# Side-chain choices in a minibinder for NADPH-dependent 7-cyano-7-deazaguanine reductase

Target sequence, from the Thermotoga maritima enzyme: MPKAEGRIFDFKGHDAIRTDFLEAIDFDGKDEYIKIETDEFSAVCPFSGLPDIGRVIIEYYPDGGKIVELKSLKYYFVSFRNVGIYQEEATKRIYEDLKNLLKTDRIRVTVIYNIRGGIKTTTQMGSLEGKKSGEVE

Starting minibinder, 69 residues: GQYRIDFDDLYSTEELIAHALEEMEDAAEYFLEAVEDGDYEDAEFYYEMYEFAKAYFDYYMYHYVDYEQ

Co-folded model of the target and the binder:
Amino acid sequence: MPKAEGRIFDFKGHDAIRTDFLEAIDFDGKDEYIKIETDEFSAVCPFSGLPDIGRVIIEYYPDGGKIVELKSLKYYFVSFRNVGIYQEEATKRIYEDLKNLLKTDRIRVTVIYNIRGGIKTTTQMGSLEGKKSGEVE
Amino acid sequence: GQYRIDFDDLYSTEELIAHALEEMEDAAEYFLEAVEDGDYEDAEFYYEMYEFAKAYFDYYMYHYVDYEQ
């Protein structure tokens, strides 16, 4: 039975996310499109204390000569389960951690969250076009 | 002080119970694997994850019983 006054669960801060679980494997295949999906992602909504459950979609080209080791990725997602984090922040964190791991500018992370209050939220960060800011002329 | 949950915006109570059970099962599996590998720091982490998922399960079961009353 919960002991907290009106709060169901004690959740942890973002520093509890285990980015150190992530592992990469050397891979020589820069032009290979890689798409990884899971429906098992959840974290804690900091406002309600209840789970925010979503589908994570990772798309990338291994320009850095690396691919993510899938068992380590699963453990990394599990580490979010007791962390209080807003939906948008979770997507940003996953994008940043994977971009840093995989050393590629052609990576995009999408999280499709289950409906809350009649509103379905999809958050996305990154681009598969490799990118180039700045206009010429 | 009470546990007010708006299930209309998330999942049915049954779906939440199933989700919590899945997370408990995953955490238990990863715990046992970590112990077998001698990774006791990771085992402790997965034990925490199991306990967290179980707290959700206990809460949903408690709330489900109250709803049925």
């Amino acid at each position: 039975m919960p002991k907290a006054e009106g709060r169901i669960f004690d959740f942890k801060g973002h520093d509890a996310i285990r980015t150190d679980f992530l592992e990469a494997i050397d891979f020589d295949g820069k032009d290979e499109y890689i798409k990884i999906e899971t429906d098992e992602f959840s974290a804690v909504c900091p406002f309600s204390g209840l789970p925010d459950i979503g589908r994570v979609i990772i798309e990338y080209y291994p320009d850095g000569g690396k691919i993510v080791e899938l068992k380590s990725l699963k453990y990394y997602f599990v580490s979010f389960r007791n962390v209080g984090i807003y939906q948008e922040e979770a997507t940003k964190r996953i994008y940043e951690d994977l971009k840093n791991l995989l050393k590629t500018d052609r990576i995009r992370v999408t999280v499709i969250y289950n409906i809350r209050g009649g509103i379905k939220t999809t958050t996305q960060m990154g681009s598969l076009e490799g990118k180039k800011s700045g206009e010429v002329e | 002080g009470q546990y007010r949950i708006d299930f209309d915006d998330l999942y049915s109570t049954e779906e939440l119970i199933a989700h919590a059970l899945e997370e408990m099962e995953d955490a238990a599996e990863y715990f046992l694997e970590a112990v077998e590998d001698g990774d006791y720091e990771d085992a402790e982490f997965y034990y925490e994850m199991y306990e967290f998922a179980k707290a959700y399960f206990d809460y949903y079961m408690y709330h489900y019983v109250d709803y049925e009353q």

The binder lays two helices and a loop across a mixed site. On the target, a helix presents Tyr75 and Val78 among the basic residues Lys71, Lys74 and Arg81. Strands supply Ser42, Pro51 and Ile53, and loops add Phe9, Lys12 and Glu40.

All structures and binding effects described here come from prediction, not measurement. Each variant is made from and compared with the reference, the best design so far, which is initially the starting sequence. Substitutions always refer to the binder.

1. What follows from E23D, M49S and Y60L together? Binder Glu23 hydrogen-bonds to target Ser42 and forms a salt bridge with Arg81, Met49 rests on target Val78 and Asn82, and Tyr60 grazes target Leu50 and Pro51. Prediction: The variant is predicted to bind worse. It cannot be placed reliably on the target, so its contacts are unknown. Shorter side chains may fall short of their partners, but no single substitution can be blamed.

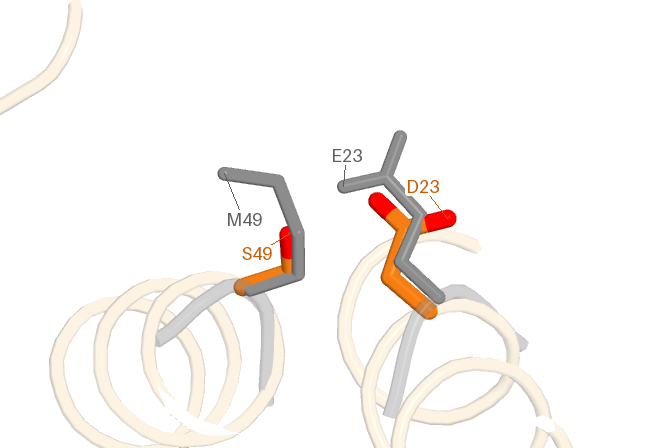
E23D and M49S, with the old binder overlaid on the new pose; close-ups show old side chains in gray, new ones in orange and any target residues in blue. The close-ups each come from a single predicted structure, whose polar contacts are dashed; the text goes by what most predictions agree on, which may be fewer bonds.

2. How do Y30E, A55E and Y59A fare? In the first helix, Tyr30 hydrogen-bonds to target Lys74 and lies against Tyr75 and Val78. In the second, Ala55 and Tyr59 meet target Phe9, with Tyr59 also reaching Ile8. Prediction: Predicted binding is about the same, and the reference stays. The binder takes a different pose in which none of the new residues holds a contact, so this says little about the original interactions.

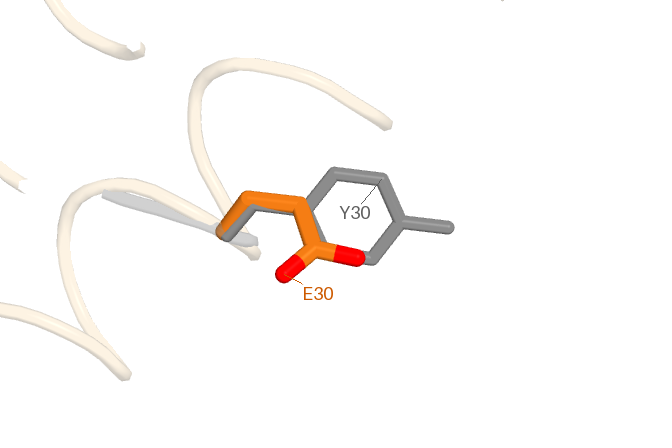
Y30E, with the old binder overlaid on the new pose.

3. What do the aromatic substitutions L10F, D26Y and A55W do? Loop residue Leu10 touches target Leu50, Asp26 pairs with target Arg81 near the like-charged Glu40, and Ala55 meets target Phe9. Prediction: They are predicted to be tolerated, and are not kept. The pose changes and none of the rings finds a steady partner, perhaps because the original arrangement cannot house the added bulk.

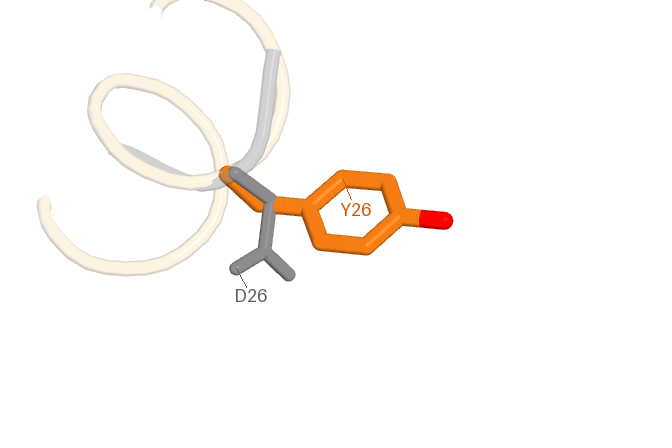
D26Y, with the previous binder superimposed on the variant's pose.

4. In the second helix, Glu48 forms a salt bridge with target Lys12. What is the effect of E48Q? Prediction: Binding is predicted to change little, leaving the reference in place. Neutral Gln48 has no lasting contact. The bridge may be worth little because water competes for both charges.

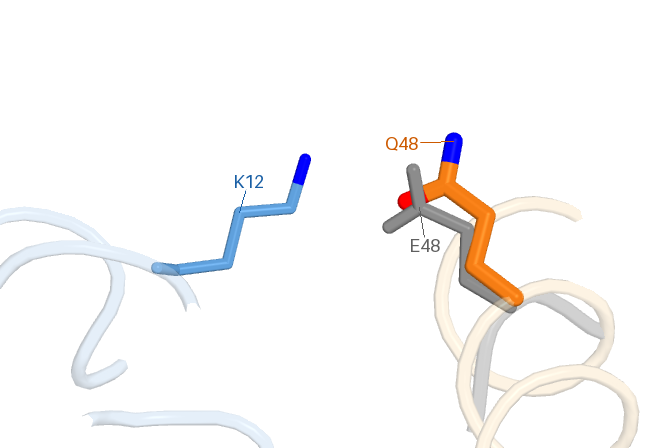
E48Q beside target Lys12.

5. Tyr3, in the binder's opening loop, has no steady partner. How does Y3V compare? Prediction: This variant is a better predicted binder and becomes the reference. Val3 only brushes target Ile8. Elsewhere, binder Tyr11 gains a hydrogen bond to the backbone of target Pro51 but leaves Asn114. These mixed changes do not clearly explain the gain.

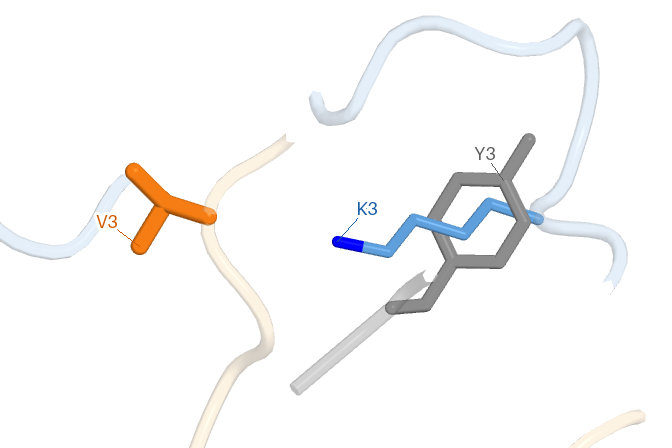
Y3V near target Lys3, with the old binder overlaid on the new pose.

6. Asp42, in the second helix, lies just within reach of target Phe21. What does D42L do? Prediction: It is predicted to be tolerated, and the reference is unchanged. Leu42 settles against target Tyr75, while binder Tyr30 loses that ring and its hydrogen bond to target Lys74. The gains and losses may cancel.

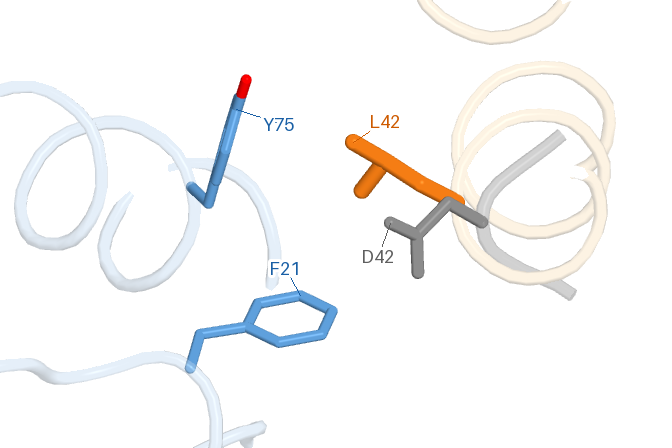
D42L with target Phe21 and Tyr75.

7. What happens with Y30E alone? In the reference, Tyr30 hydrogen-bonds to target Lys74 and leans on both Lys74 and Tyr75. Prediction: The substitution is predicted to diminish binding. The pose differs, and Glu30 finds no steady partner despite the target's lysines. The ring probably helps hold the original pose, though variant 2 suggests that the cost of losing it depends on the surrounding sequence.

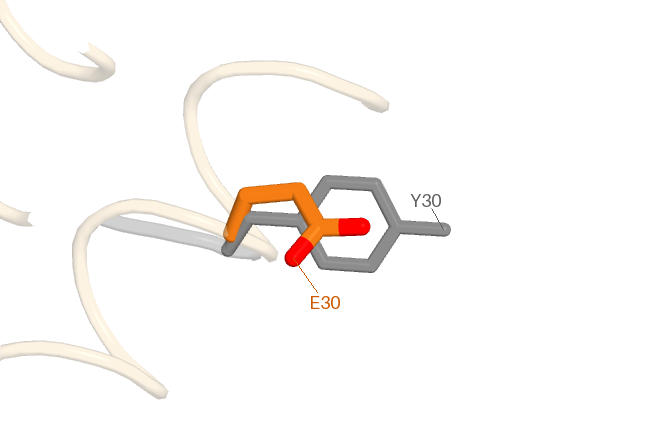
Y30E, with the previous binder superimposed on the variant's pose.

8. How do V3Y, D42L and Y46F act together? Val3 brushes target Ile8, Asp42 grazes target Phe21, and Tyr46, in the second helix, rests on target Tyr75. Prediction: The variant is predicted to bind far better and becomes the reference. The restored Tyr3 has no steady contact, Leu42 meets target Phe21 and Tyr75, and Phe46 covers target Tyr75 and Val78. Removing a charge and a hydroxyl plausibly suits this hydrophobic patch, although this comparison alone cannot divide the credit.

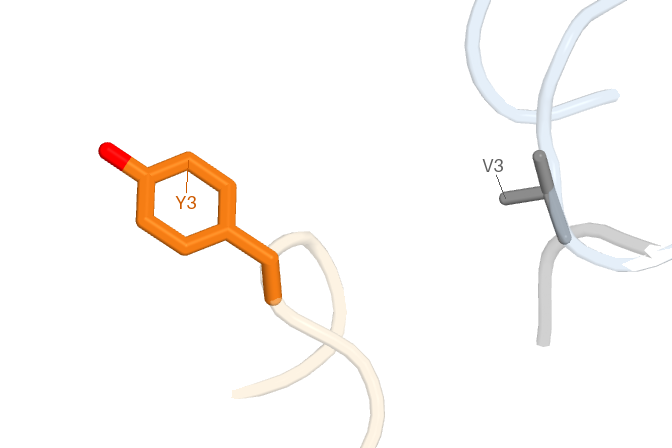
V3Y, with the old binder overlaid on the new pose.

9. Phe45, in the second helix, sits against target Phe21, Val78 and Ser79. What follows from F45D? Prediction: Predicted binding stays about level, and Phe45 is retained. Asp45 holds no contact and the binder adopts another pose, so the result does not show that the original patch accepts a charge.

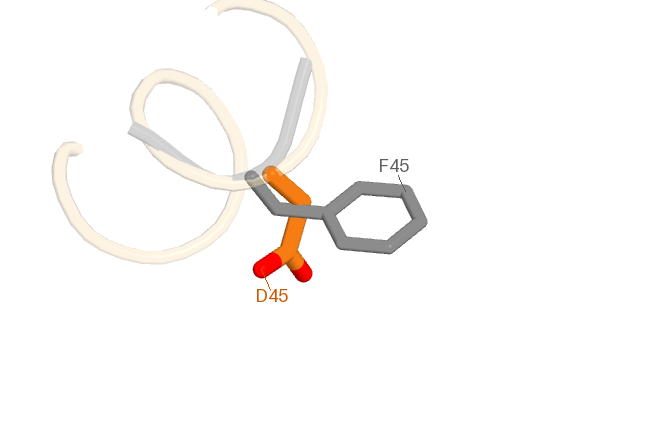
F45D, with the previous binder superimposed on the variant's pose.

10. Binder Phe46 covers target Tyr75 and Val78. What does adding a hydroxyl through F46Y do? Prediction: It is predicted to be severely damaging. Tyr46 keeps target Tyr75 but loses Val78, and the pose shifts. This isolates position 46 as important to variant 8, probably because a hydroxyl is costly to bury against a nonpolar surface.

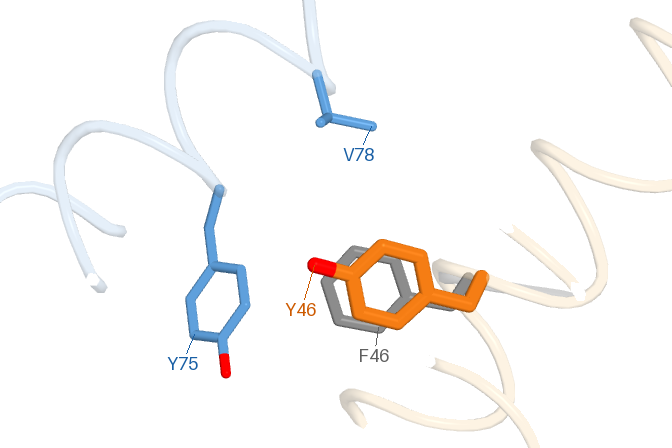
F46Y with target Tyr75 and Val78.

11. What is the effect of D9S, E23D and F46I? Loop residue Asp9 skims target Ile115, Gly117 and Gly118, Glu23 links target Ser42 and Arg81, and Phe46 covers target Tyr75 and Val78. Prediction: The variant is a poorer predicted binder. Ser9 grazes target Leu50, Asp23 keeps the salt bridge but loses Ser42, and Ile46 touches only Tyr75. Reduced reach at 23 or 46 could be responsible, but the effects are not separated.

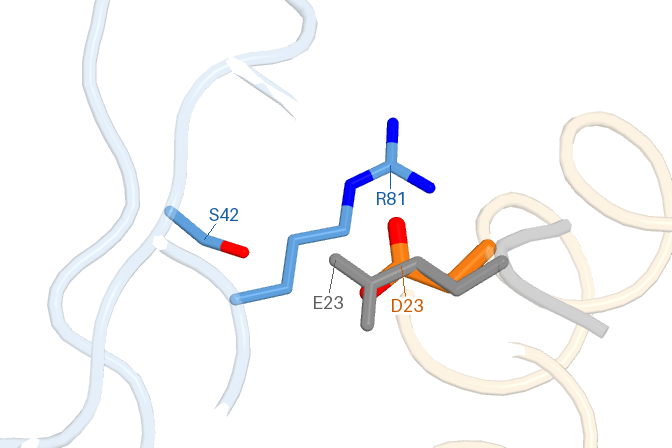
E23D with target Ser42 and Arg81.

12. How does E23L fare, given that Glu23 hydrogen-bonds to target Ser42 and pairs with Arg81? Prediction: The variant is predicted to bind worse. In a shifted pose, Leu23 still lies along Arg81 but can make neither polar interaction. Nonpolar contact alone seems insufficient at this spot.

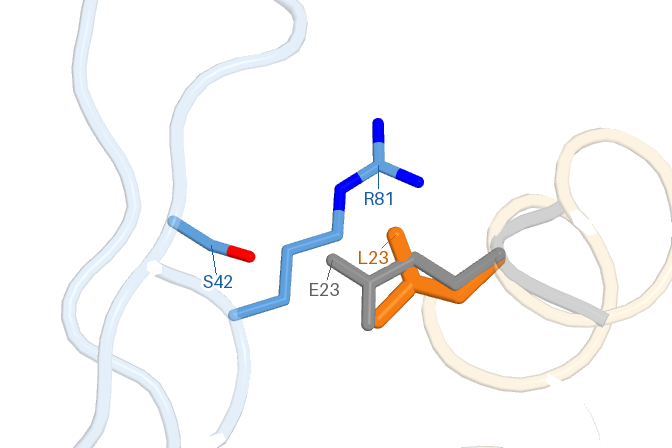
E23L beside target Ser42 and Arg81.

13. What does F45M do to binding, where Phe45 meets target Phe21, Val78 and Ser79? Prediction: It is predicted to diminish binding sharply. Met45 retains only Phe21, the pose shifts, and binder Leu42 loses target Tyr75. A flexible chain may fill this patch less well than a ring. Aspartate may have escaped a similar penalty because that variant sits differently altogether.

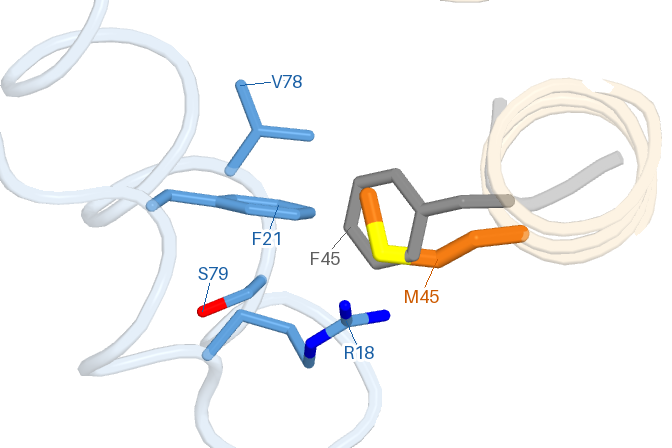
F45M with target Arg18, Phe21, Val78 and Ser79.

14. What comes of R4E, H19F and E23Q? Loop residue Arg4 touches target Phe47. In the first helix, His19 rests on target Pro51 and Ile53, and Glu23 links target Ser42 and Arg81. Prediction: The set is predicted to be tolerated, and is not kept. Glu4 lies against the like-charged target Glu5, Phe19 adds Ser42 to the histidine's partners, and Gln23 touches Arg81 without either polar bond. Extra packing by the larger ring may offset the losses at 23.

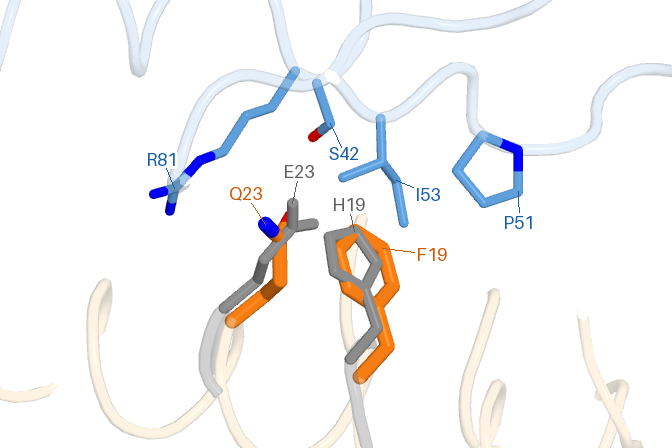
H19F and E23Q with target Ser42, Pro51, Ile53 and Arg81.

15. How do F45K, F52T and Y56N in the second helix compare? Phe45 meets target Phe21, Val78 and Ser79, and Phe52 meets target Val44, Arg81 and Asn82. Tyr56 touches target Phe9 and Pro51 and hydrogen-bonds to the Gly49 backbone. Prediction: Binding is predicted to be much the same, and the reference stays. The pose is different, with none of the polar replacements steadily engaged. The contacts do not explain why losing these rings costs so little.

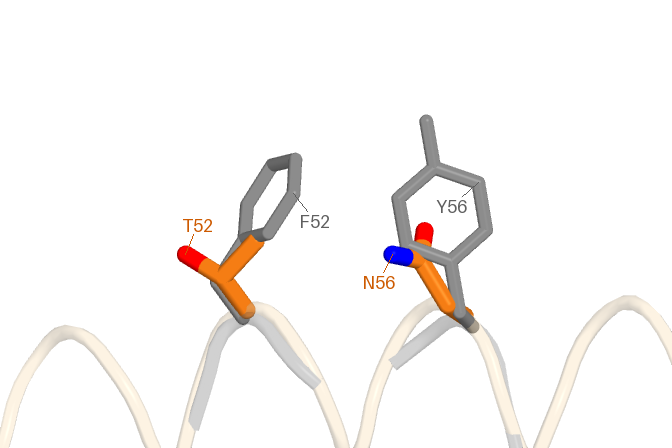
F52T and Y56N, with the old binder overlaid on the new pose.

16. Binder Arg4 lies against target Phe47. What is the effect of R4W? Prediction: It is predicted to be neutral and is not carried forward. Trp4 finds no lasting partner, while nearby binder Asp8 and Asp9 pick up target Gly117 and Arg116, respectively. The loop seems to rearrange readily without offering the ring a fixed seat.

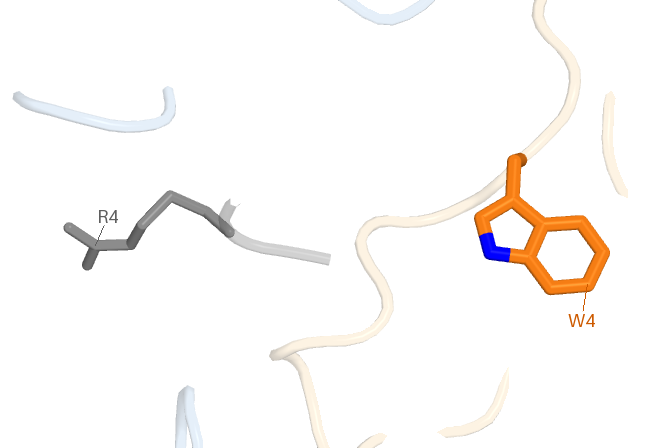
R4W, with the previous binder superimposed on the variant's pose.

17. What do R4E, E22F and D66Y do together? Arg4 touches target Phe47, whereas Glu22 in the first helix and Asp66 in the second have no steady partners. Prediction: They are predicted to boost binding, and the variant becomes the reference. The pose shifts and Phe22 lies against target Glu40, while Glu4 and Tyr66 hold no contact. Replacing an acid near Glu40 may ease repulsion and add packing, but no variant isolates that substitution.

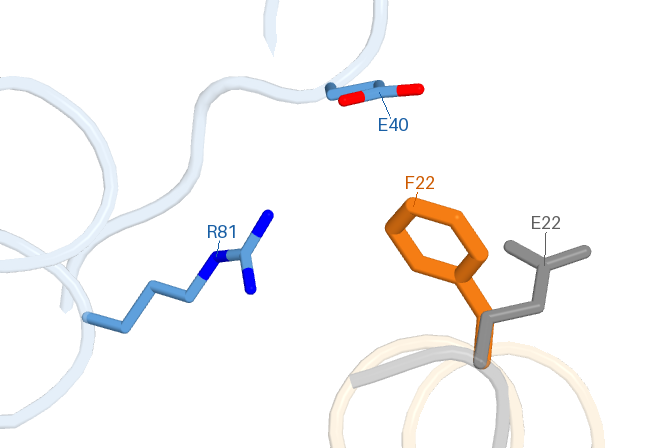
E22F with target Glu40 and Arg81.

18. How do I5L, H19L and A55G fare? Loop residue Ile5 has no steady partner, His19 rests on target Pro51 and Ile53, and Ala55 meets target Phe9. Prediction: The variant is predicted to bind slightly worse. Leu5 grazes target Gly117, Leu19 keeps the histidine's partners, and Gly55 only skims target Ile8 and Phe9. Glycine removes a methyl group and tends to destabilize helices, either of which may contribute.

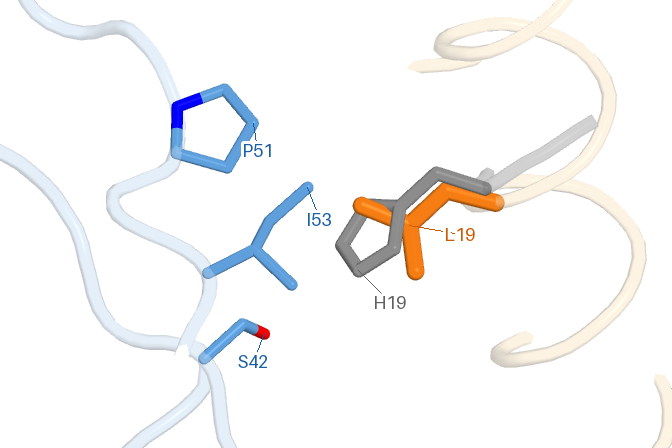
H19L with target Ser42, Pro51 and Ile53.

19. What follows from E4N, D6R and Y56V? Loop residues Glu4 and Asp6 lack steady contacts, while Tyr56 touches target Phe9 and hydrogen-bonds to the Gly49 backbone. Prediction: The substitutions are predicted to be tolerated, without displacing the reference. In a shifted pose, Asn4 stays unengaged, Arg6 hydrogen-bonds to target Gln87 and pairs with Glu88, and Val56 keeps only Phe9. The new polar contacts may make up for the lost hydrogen bond.

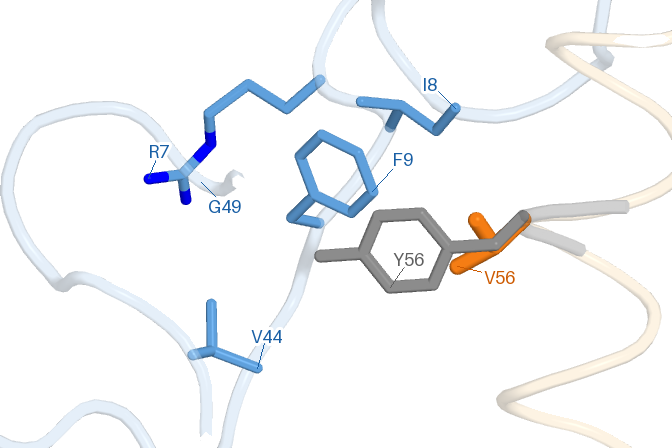
Y56V with target Arg7, Ile8, Phe9, Val44 and Gly49.

The best design overall is variant 17, which is predicted to bind far better than the start and has a confidently modelled interface. It carries R4E, E22F, D42L, Y46F and D66Y.

Final sequence: GQYEIDFDDLYSTEELIAHALFEMEDAAEYFLEAVEDGDYELAEFFYEMYEFAKAYFDYYMYHYVYYEQ

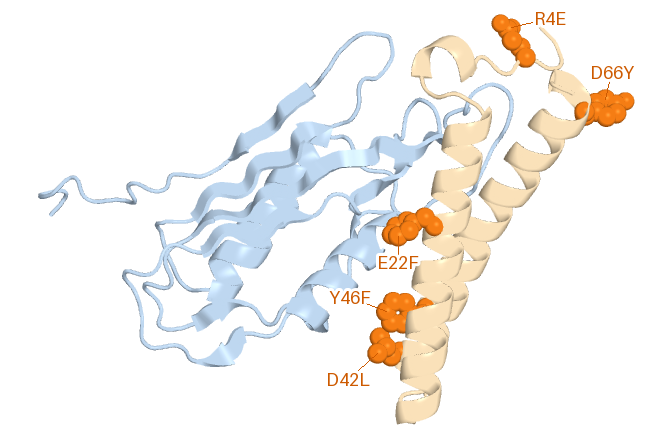
The final complex, with the target in pale blue, the binder in pale orange and side chains that differ from the start as orange spheres.

## What this target wants from a binder

The predictions favor a hydrophobic face against target Phe21, Tyr75 and Val78. Phenylalanines at binder positions 45 and 46 have the strongest support, since methionine at 45 or tyrosine at 46 alone brings a large predicted loss. Binder Leu42 extends that face, though it is neutral when introduced by itself.

On the first helix, they favor Glu23, which has the length and charge to engage both target Ser42 and Arg81, and Tyr30 against target Lys74 and Tyr75. Binder Phe22 beside target Glu40 belongs to a favorable combination, with its own share unknown. Binder Asp26 and Glu33 pair with the target's basic helix, while Met49, Phe52 and Tyr56 continue the packing from target Val78 toward Phe9, although none is tested alone. The salt bridge from binder Glu48 appears dispensable, and position 4 accepts varied side chains.

To keep this pose, the predictions argue against losing the ring at 30 or 45, adding a hydroxyl at 46, or placing leucine at 23. Aspartate at 23 and glycine at 55 are also suspect, on the evidence of combined substitutions only. A variant with unchanged predicted binding in a different pose is no evidence that the original interface accepts its substitutions.